Client: The target is a bacterial cyclophilin TM1367-like domain-containing protein, possibly just one domain of it: MAPRLRLRIGEVEAVVELNETETARALYESAPFESVAETWGDEVYFSTPVSKGLEEGHAKEVVELGEVGYWPPGRAMCLFFGPTPVSGPGEIRPASAVTIVGRLVTDPEELRKVKDGDPIKVEREEG

The starting design is a 64-residue minibinder: QNLSKEERLERAIAKARKYKEYQPMFDAVLKIMENEPETLSEEVLDQIMKAFNKREKKIERRLR

Predicted complex (target, then binder):
């Protein structure tokens, strides 16, 4: 069963199913941790204890709805639920490339309720 | 009020340079604007400036 993280973001809960990247493994092993949500258009991101560059073979400059990325400049997990301020028509574009570390298994649209500054608790989820 | 694309780009670059040390997002977007300005439509520049203005207010509140 793929490893999962549970995110409690203000009043919202989200569950991320992690892939097999080394970056995803590092994020899983770094949990539990606390952080603070930042919004960037239809993206929620927050800093993590993980410090890694982009992982070869898994970096994307344009992502899909509900993908979860790791963004090295902010040491951040990024939750994509729609276009960002740098997105062109019909695309979801982070400010720079991210390593894809997983996907949201909960409804991405629920993240629209997140406010800039909301507290985040990140925990490993038991299968 | 009716700023050209070049004037909008210059203002966005100036704002990104001013605040890049406070948030990595400003620096990441600055690199796009400086290295690939032709990829940015007027609509995208407007969205960038809106986001920068919102974040600027938060940064300036902290610095007072």

Where do they meet?

Consultant: The binder's second helix lies against target Trp40, Tyr45, Trp71, Pro73, Val86 and Ala95. Its third helix covers target Trp40, Pro85 and Val86 and forms salt bridges with target Glu38 and Asp116. Structures and effects alike are computed, by comparing modelled interfaces, and none is measured. Each round is judged against the best design so far, the template.

Client: Round 1 is p.Ile48Met + p.Lys58Gln, in helix 3. Ile48 rests on target Val86, and Lys58 pairs with target Asp116. What happens?

Consultant: The pair is predicted to weaken binding greatly, leaving no reliable pose. Methionine changes the hydrophobic shape and glutamine removes a positive charge, so either could be responsible.

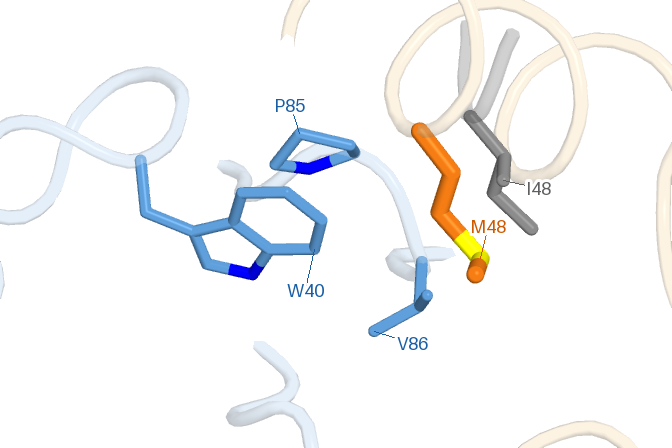
The p.Ile48Met mutation overlaid on the template's pose, with the old side chain gray, the new one orange, and target Trp40, Pro85 and Val86 blue. Only one of the repeated predictions is pictured each time, with dashes for its possible hydrogen bonds; a bond that most other predictions lack is treated as absent in the text.

Client: Round 2 is p.Pro24Val, where helix 2 meets target Trp71 and Pro73.

Consultant: This is expected to reduce affinity sharply. The binder cannot be placed with confidence, so valine's contacts are unknown. Proline's compact ring may fit the two target rings better than a branched side chain does.

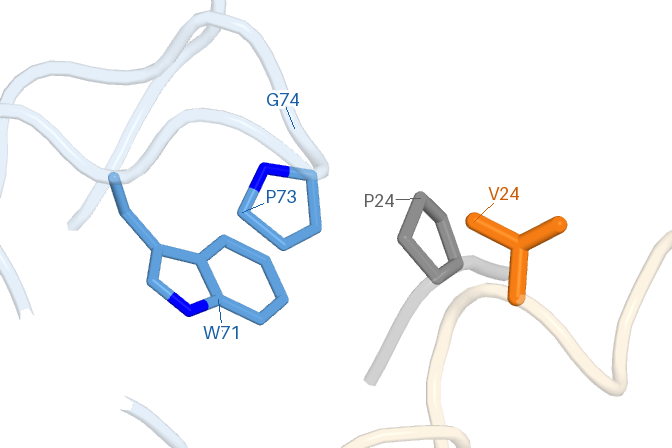
The p.Pro24Val mutation on the template's pose, beside target Trp71, Pro73 and Gly74.

Client: Round 3 combines p.Gln47Phe + p.Lys58Tyr. Gln47 lies against target Pro85, and Lys58 has its salt bridge to target Asp116.

Consultant: The variant is expected to be a far weaker binder, with an uncertain position on the target. Two polar side chains become bulky aromatics and a charge disappears, but these effects cannot be separated.

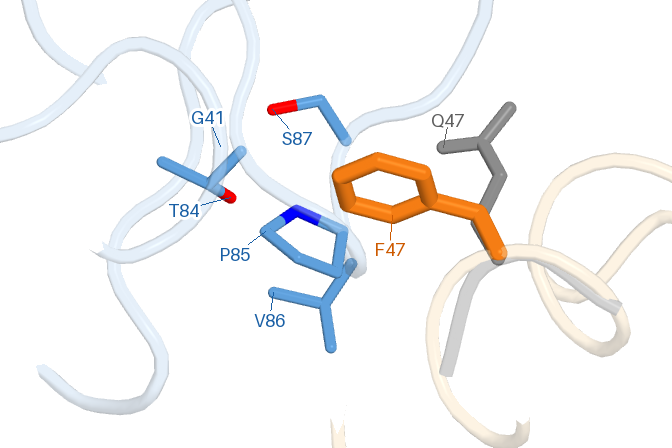
The p.Gln47Phe mutation on the template's pose, near target Pro85, Val86 and Ser87.

Client: Round 4 changes only that neighbour of target Pro85, with p.Gln47Leu.

Consultant: It is predicted to weaken binding severely. No dependable pose emerges to explain why, although this template may rely on a polar group beside the target loop.

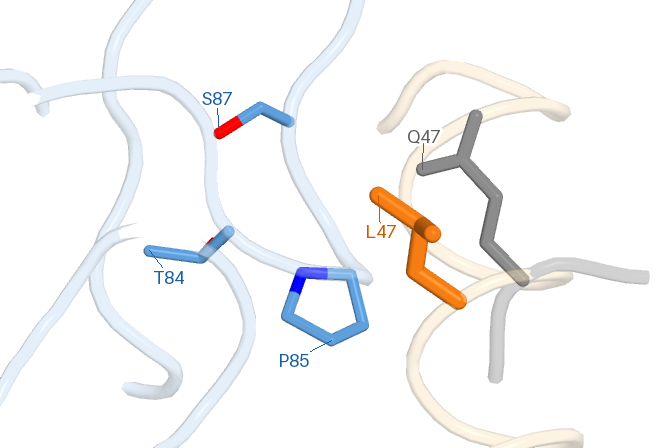
The p.Gln47Leu mutation on the template's pose, with target Thr84, Pro85 and Ser87.

Client: Round 5 is p.Pro24Asn, again at the contact with target Trp71 and Pro73.

Consultant: A large reduction in affinity is expected, and the binding arrangement is unresolved. Asparagine is polar and more flexible, so it may replace neither proline's packing nor its restraint on the backbone.

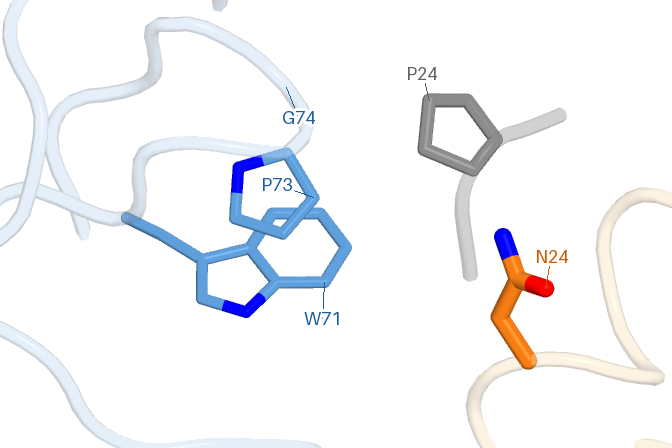
The p.Pro24Asn mutation on the template's pose, near target Trp71, Pro73 and Gly74.

Client: Round 6 is p.Pro24Tyr + p.Val29Tyr. Besides that proline, it replaces a helix 2 valine touching target Trp40 and Val86.

Consultant: Together they are predicted to weaken binding greatly. Neither tyrosine has trustworthy contacts. Two large rings might crowd this face of the helix, though neither can be blamed individually.

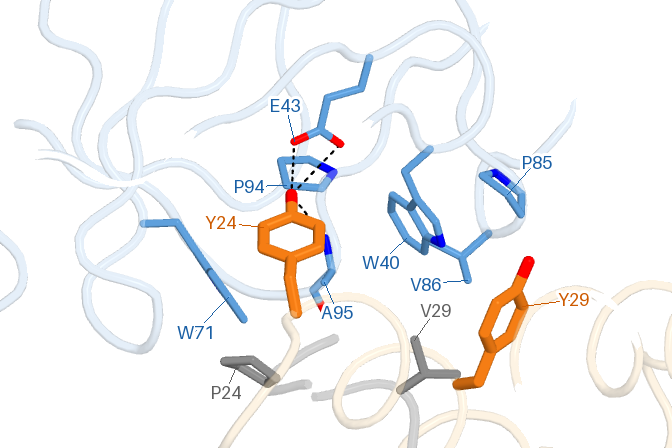
The p.Pro24Tyr + p.Val29Tyr mutations, with target residues including Trp40, Trp71 and Val86.

Client: What about round 7, p.Ala51Leu? That helix 3 alanine sits against target Trp40.

Consultant: This is expected to be a much weaker binder, and it has no convincing pose. Alanine probably lets the helix approach the tryptophan closely, which branched leucine may hinder.

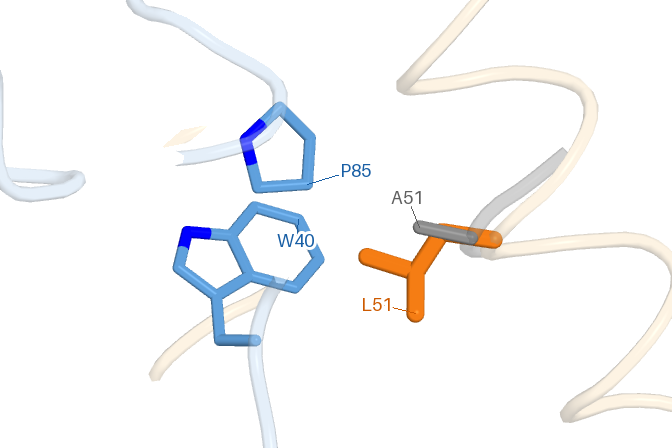
The p.Ala51Leu mutation on the template's pose, beside target Trp40 and Pro85.

Client: Round 8 is p.Gln23Gly, in the loop before helix 2. The glutamine only grazes target Glu38.

Consultant: It is predicted to strengthen binding greatly, and the variant becomes the template. Gly23 makes no lasting contact itself. Elsewhere, binder Gln47 gains hydrogen bonds to the backbone of target Pro85 and Ser87, and binder Arg55 settles against target Trp40, while binder Ala28 leaves target Ala95. Glycine may allow a loop shape that seats the helices better.

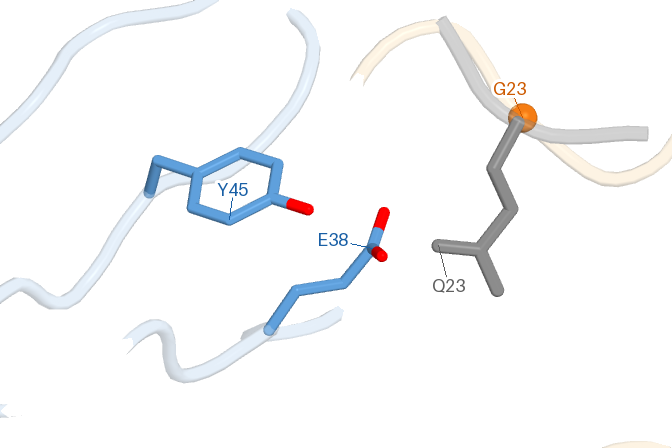
The p.Gln23Gly mutation, with target Glu38 and Tyr45.

Client: Round 9 is p.Arg55Ala. On the target, this helix 3 arginine forms a salt bridge with Glu38, leans on Trp40, and hydrogen-bonds to Tyr45 and the Thr39 backbone.

Consultant: The mutation is expected to reduce affinity steeply, with no credible pose remaining. A methyl group offers none of arginine's reach, charge or hydrogen-bond donors, which likely explains the loss.

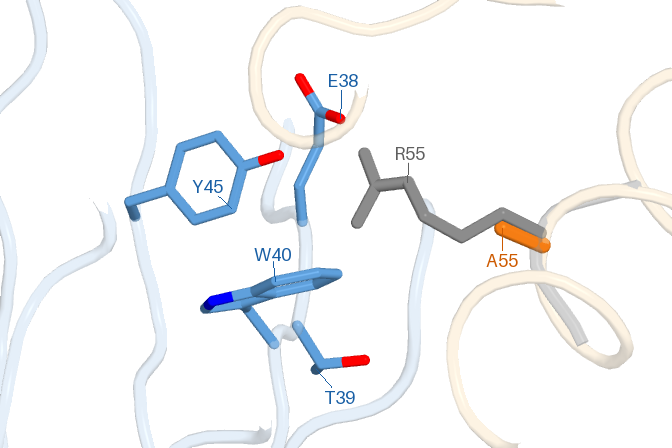
The p.Arg55Ala mutation on the template's pose, with target Glu38, Thr39, Trp40 and Tyr45.

Client: Round 10 repeats p.Pro24Asn on the Gly23 template, where the proline touches target Trp71, Pro73 and Gly74.

Consultant: Again it is predicted to weaken binding greatly, and the placement is unreliable. The altered loop apparently does not compensate for asparagine's poor fit against those rings.

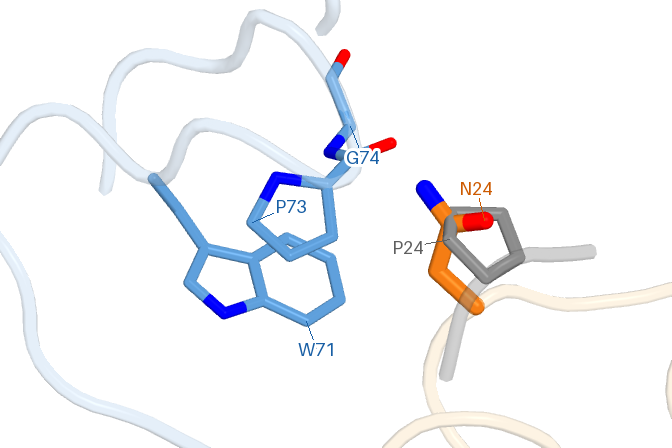
The p.Pro24Asn mutation overlaid on the template's pose, beside target Trp71, Pro73 and Gly74.

Client: Round 11 is p.Ala51Glu + p.Lys58His. Ala51 now contacts target Trp40 and Pro85, while Lys58 lies against target Asp116 and pairs with its charge.

Consultant: This variant is expected to be a weaker binder. Glu51 keeps both contacts, so a larger residue can fit, but His58 hardly reaches target Asp116. Binder Gln47 loses its hydrogen bonds and Val29 leaves target Val86, while binder Ile32 gains target Ala95. The missing salt bridge or a charge amid nonpolar rings could each contribute.

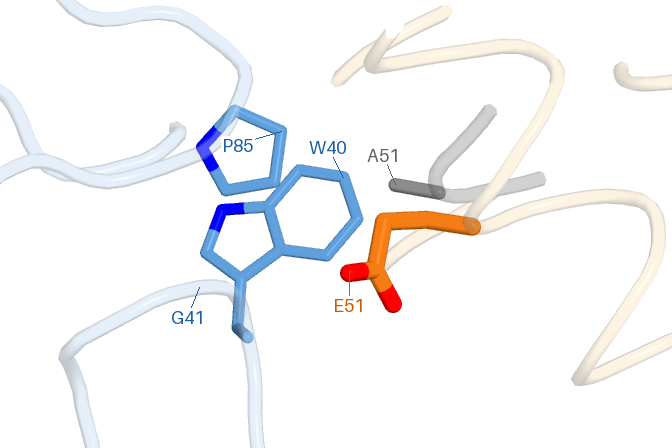
The p.Ala51Glu mutation, with target Trp40, Gly41 and Pro85.

Client: Round 12 is p.Ile48Lys, at the helix 3 contact with target Val86.

Consultant: Binding is predicted to weaken drastically, and no pose is well supported. Lysine probably brings a charge into a patch that favors hydrophobic packing.

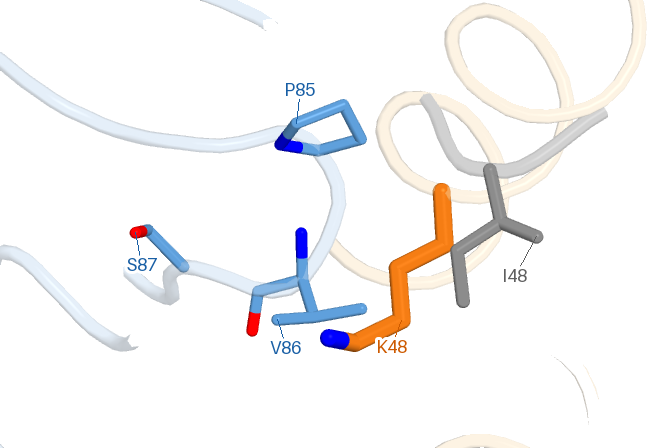
The p.Ile48Lys mutation on the template's pose, near target Pro85, Val86 and Ser87.

Client: Round 13 is p.Gly23Asp. That loop glycine has no consistent partner on the target.

Consultant: The mutation is expected to enhance affinity and is carried forward. Asp23 lies near target Glu38, a like charge, so its own contact does not explain the gain. Binder Ala28 shifts from target Trp71 to Ala95, and binder Ile32 meets target Val86. Binder Gln47 loses its bond to target Ser87, and binder Phe52 leaves target Trp40. Aspartate, like glycine, often suits turns and helix starts, so the benefit may be structural.

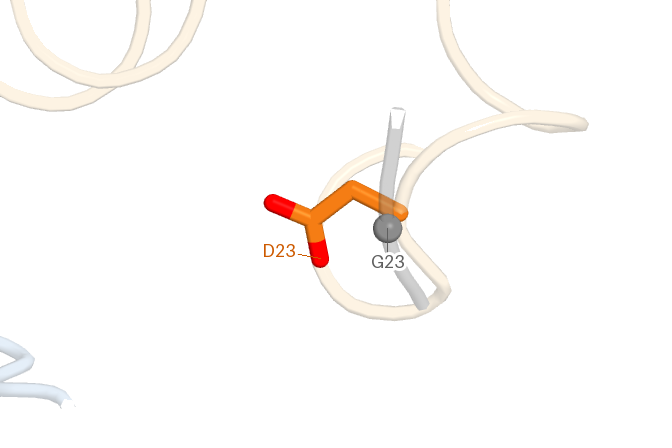
The p.Gly23Asp mutation, with no target residue close enough to be drawn.

Client: Round 14 is p.Val44Ala. This helix 3 valine rests on target Val86.

Consultant: Predicted affinity is essentially unchanged, so the template stays. Ala44 just brushes target Pro85, which gains binder Ile48 but loses binder Ala51 and the hydrogen bond from binder Gln47. Binder Arg55 also leaves target Trp40. The valine's packing seems dispensable.

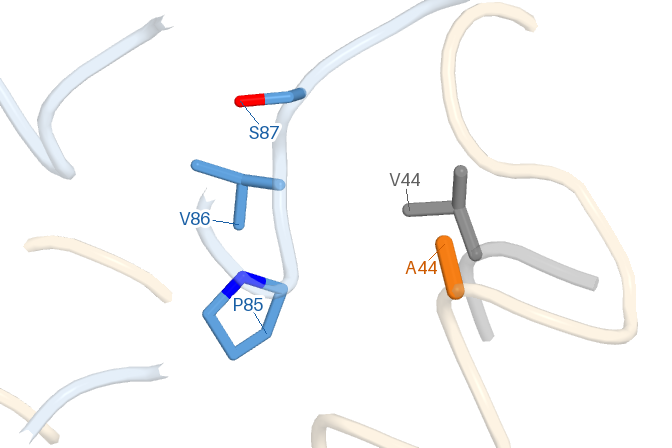
The p.Val44Ala mutation, with target Pro85, Val86 and Ser87.

Client: Round 15 is p.Gln47Phe + p.Ile48Pro. Gln47 touches target Pro85 and hydrogen-bonds to its backbone, and Ile48 contacts target Val86.

Consultant: A far weaker binder is expected. Phe47 moves to target Trp40, and Pro48 has no stable contact. Binder Ala51 loses target Trp40 and Pro85, and binder Val29 loses target Val86, although binder Lys54 gains a salt bridge to target Asp116. Proline may distort helix 3, but phenylalanine's missing hydrogen bond could also matter.

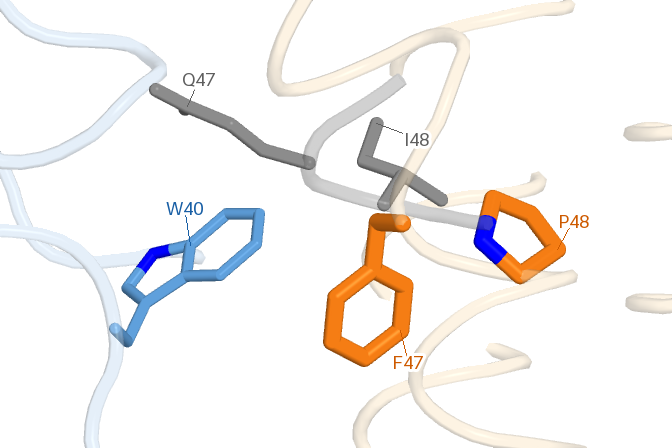
The p.Gln47Phe + p.Ile48Pro mutations near target Trp40, with the old binder overlaid on the new pose.

Client: Round 16 is p.Val44Asn + p.Arg64Gln. Val44 touches target Val86, while Arg64, at the binder's end, has no regular contact.

Consultant: The pair is predicted to strengthen binding, and both enter the template. Asn44 still touches target Val86 and adds hydrogen bonds to the backbone of target Pro85 and Ser87. Gln64 stays unengaged. Binder Leu40, Ile48 and Lys54 gain target Val86, Pro85 and Asp116, respectively. Target Pro85 loses its hydrogen bond from binder Gln47 and its contact with Ala51, and binder Arg55 leaves target Trp40. Asparagine's amide gripping the loop backbone is a plausible cause, but neither mutation is tested alone.

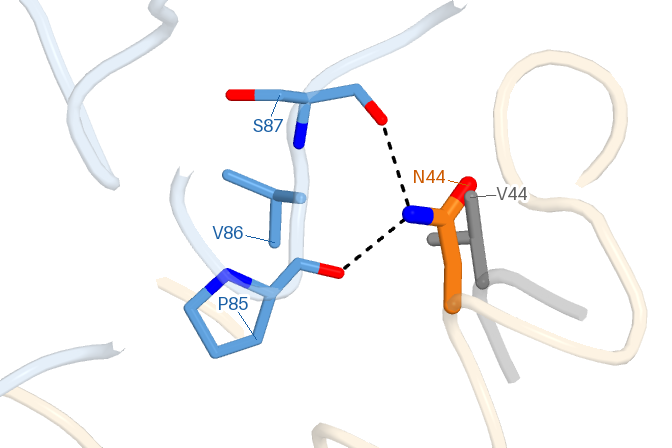
The p.Val44Asn mutation, with target Pro85, Val86 and Ser87.

Client: Round 17 returns to p.Gln47Leu, with the glutamine lying against target Pro85.

Consultant: This time it is expected to leave affinity about the same, and it is not kept. Leu47 preserves that contact. The contrast with round 4 suggests that this template depends less on glutamine, perhaps because binder Asn44 now bonds to the target loop.

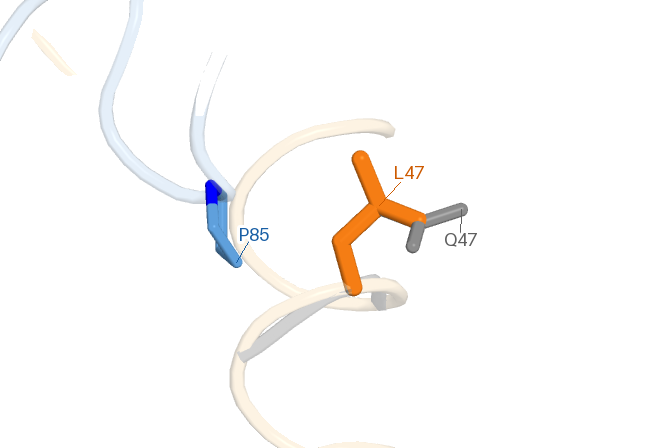
The p.Gln47Leu mutation beside target Pro85.

Client: Round 18 is p.Ile32Thr, where helix 2 touches target Val86.

Consultant: No appreciable change in binding is predicted, and the template keeps isoleucine. Thr32 only skims target Ala95. Other binder residues still cover target Val86, which may make this contact redundant.

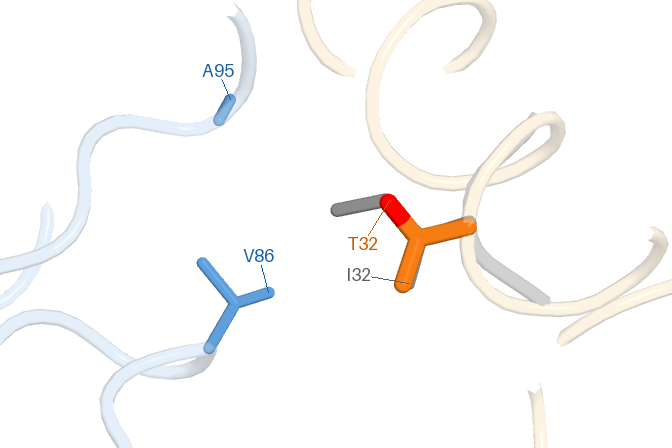
The p.Ile32Thr mutation, with target Val86 and Ala95.

Client: Round 19 is p.Pro24His. The proline still sits against target Trp71 and Pro73.

Consultant: The variant is expected to bind about equally well, so proline stays. His24 retains both contacts and adds a hydrogen bond to the backbone of target Pro73. Its ring may stand in for proline's, or this template may simply be more tolerant than the earlier ones.

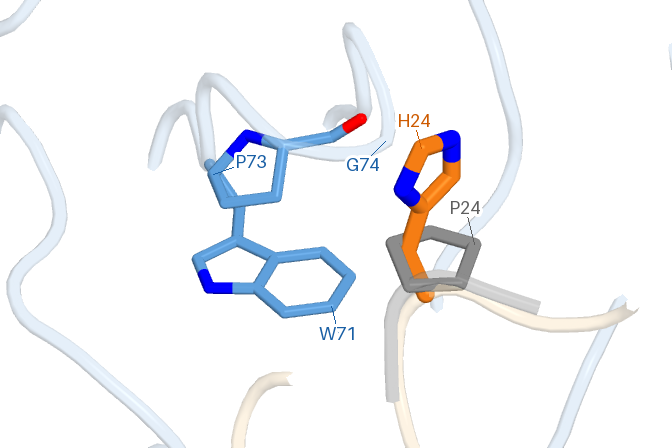
The p.Pro24His mutation, with target Trp71, Pro73 and Gly74.

Client: Which design comes out best overall?

Consultant: The round 16 template, which differs from the start by p.Gln23Asp + p.Val44Asn + p.Arg64Gln. It is expected to be a much stronger binder than the starting design, and its interface is modelled with confidence. Its sequence is: QNLSKEERLERAIAKARKYKEYDPMFDAVLKIMENEPETLSEENLDQIMKAFNKREKKIERRLQ

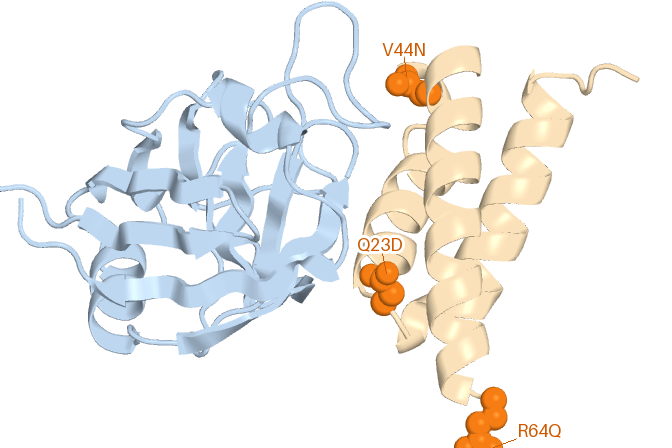
The whole final complex, with the target pale blue, the binder pale orange and the side chains that differ from the start as orange spheres.

Client: So what does this target want from a binder?

Consultant: The predictions favor a nonpolar core with well-placed polar groups around it. Binder Pro24, Met25, Val29 and Ala51 cover the target's aromatic patch, though Met25 is never varied. Position 24 suits proline, or histidine in the final template, and position 51 fares best with small alanine. Hydrophobic Ile48 is favored against target Val86, and Arg55 for its network with target Glu38, Thr39 and Tyr45. Lysine at 58, facing target Asp116, and asparagine at 44, bonding to the target's loop backbone, also look useful, although that evidence comes from paired mutations. At binder position 23, aspartate is preferred to glycine, and glycine to glutamine.

Binder positions 32 and 47 tolerate threonine and leucine, respectively, in the final template, but tolerance in one template need not hold in another. The predictions argue against valine or asparagine at 24, leucine at 51, lysine and probably proline at 48, and trimming Arg55 to alanine.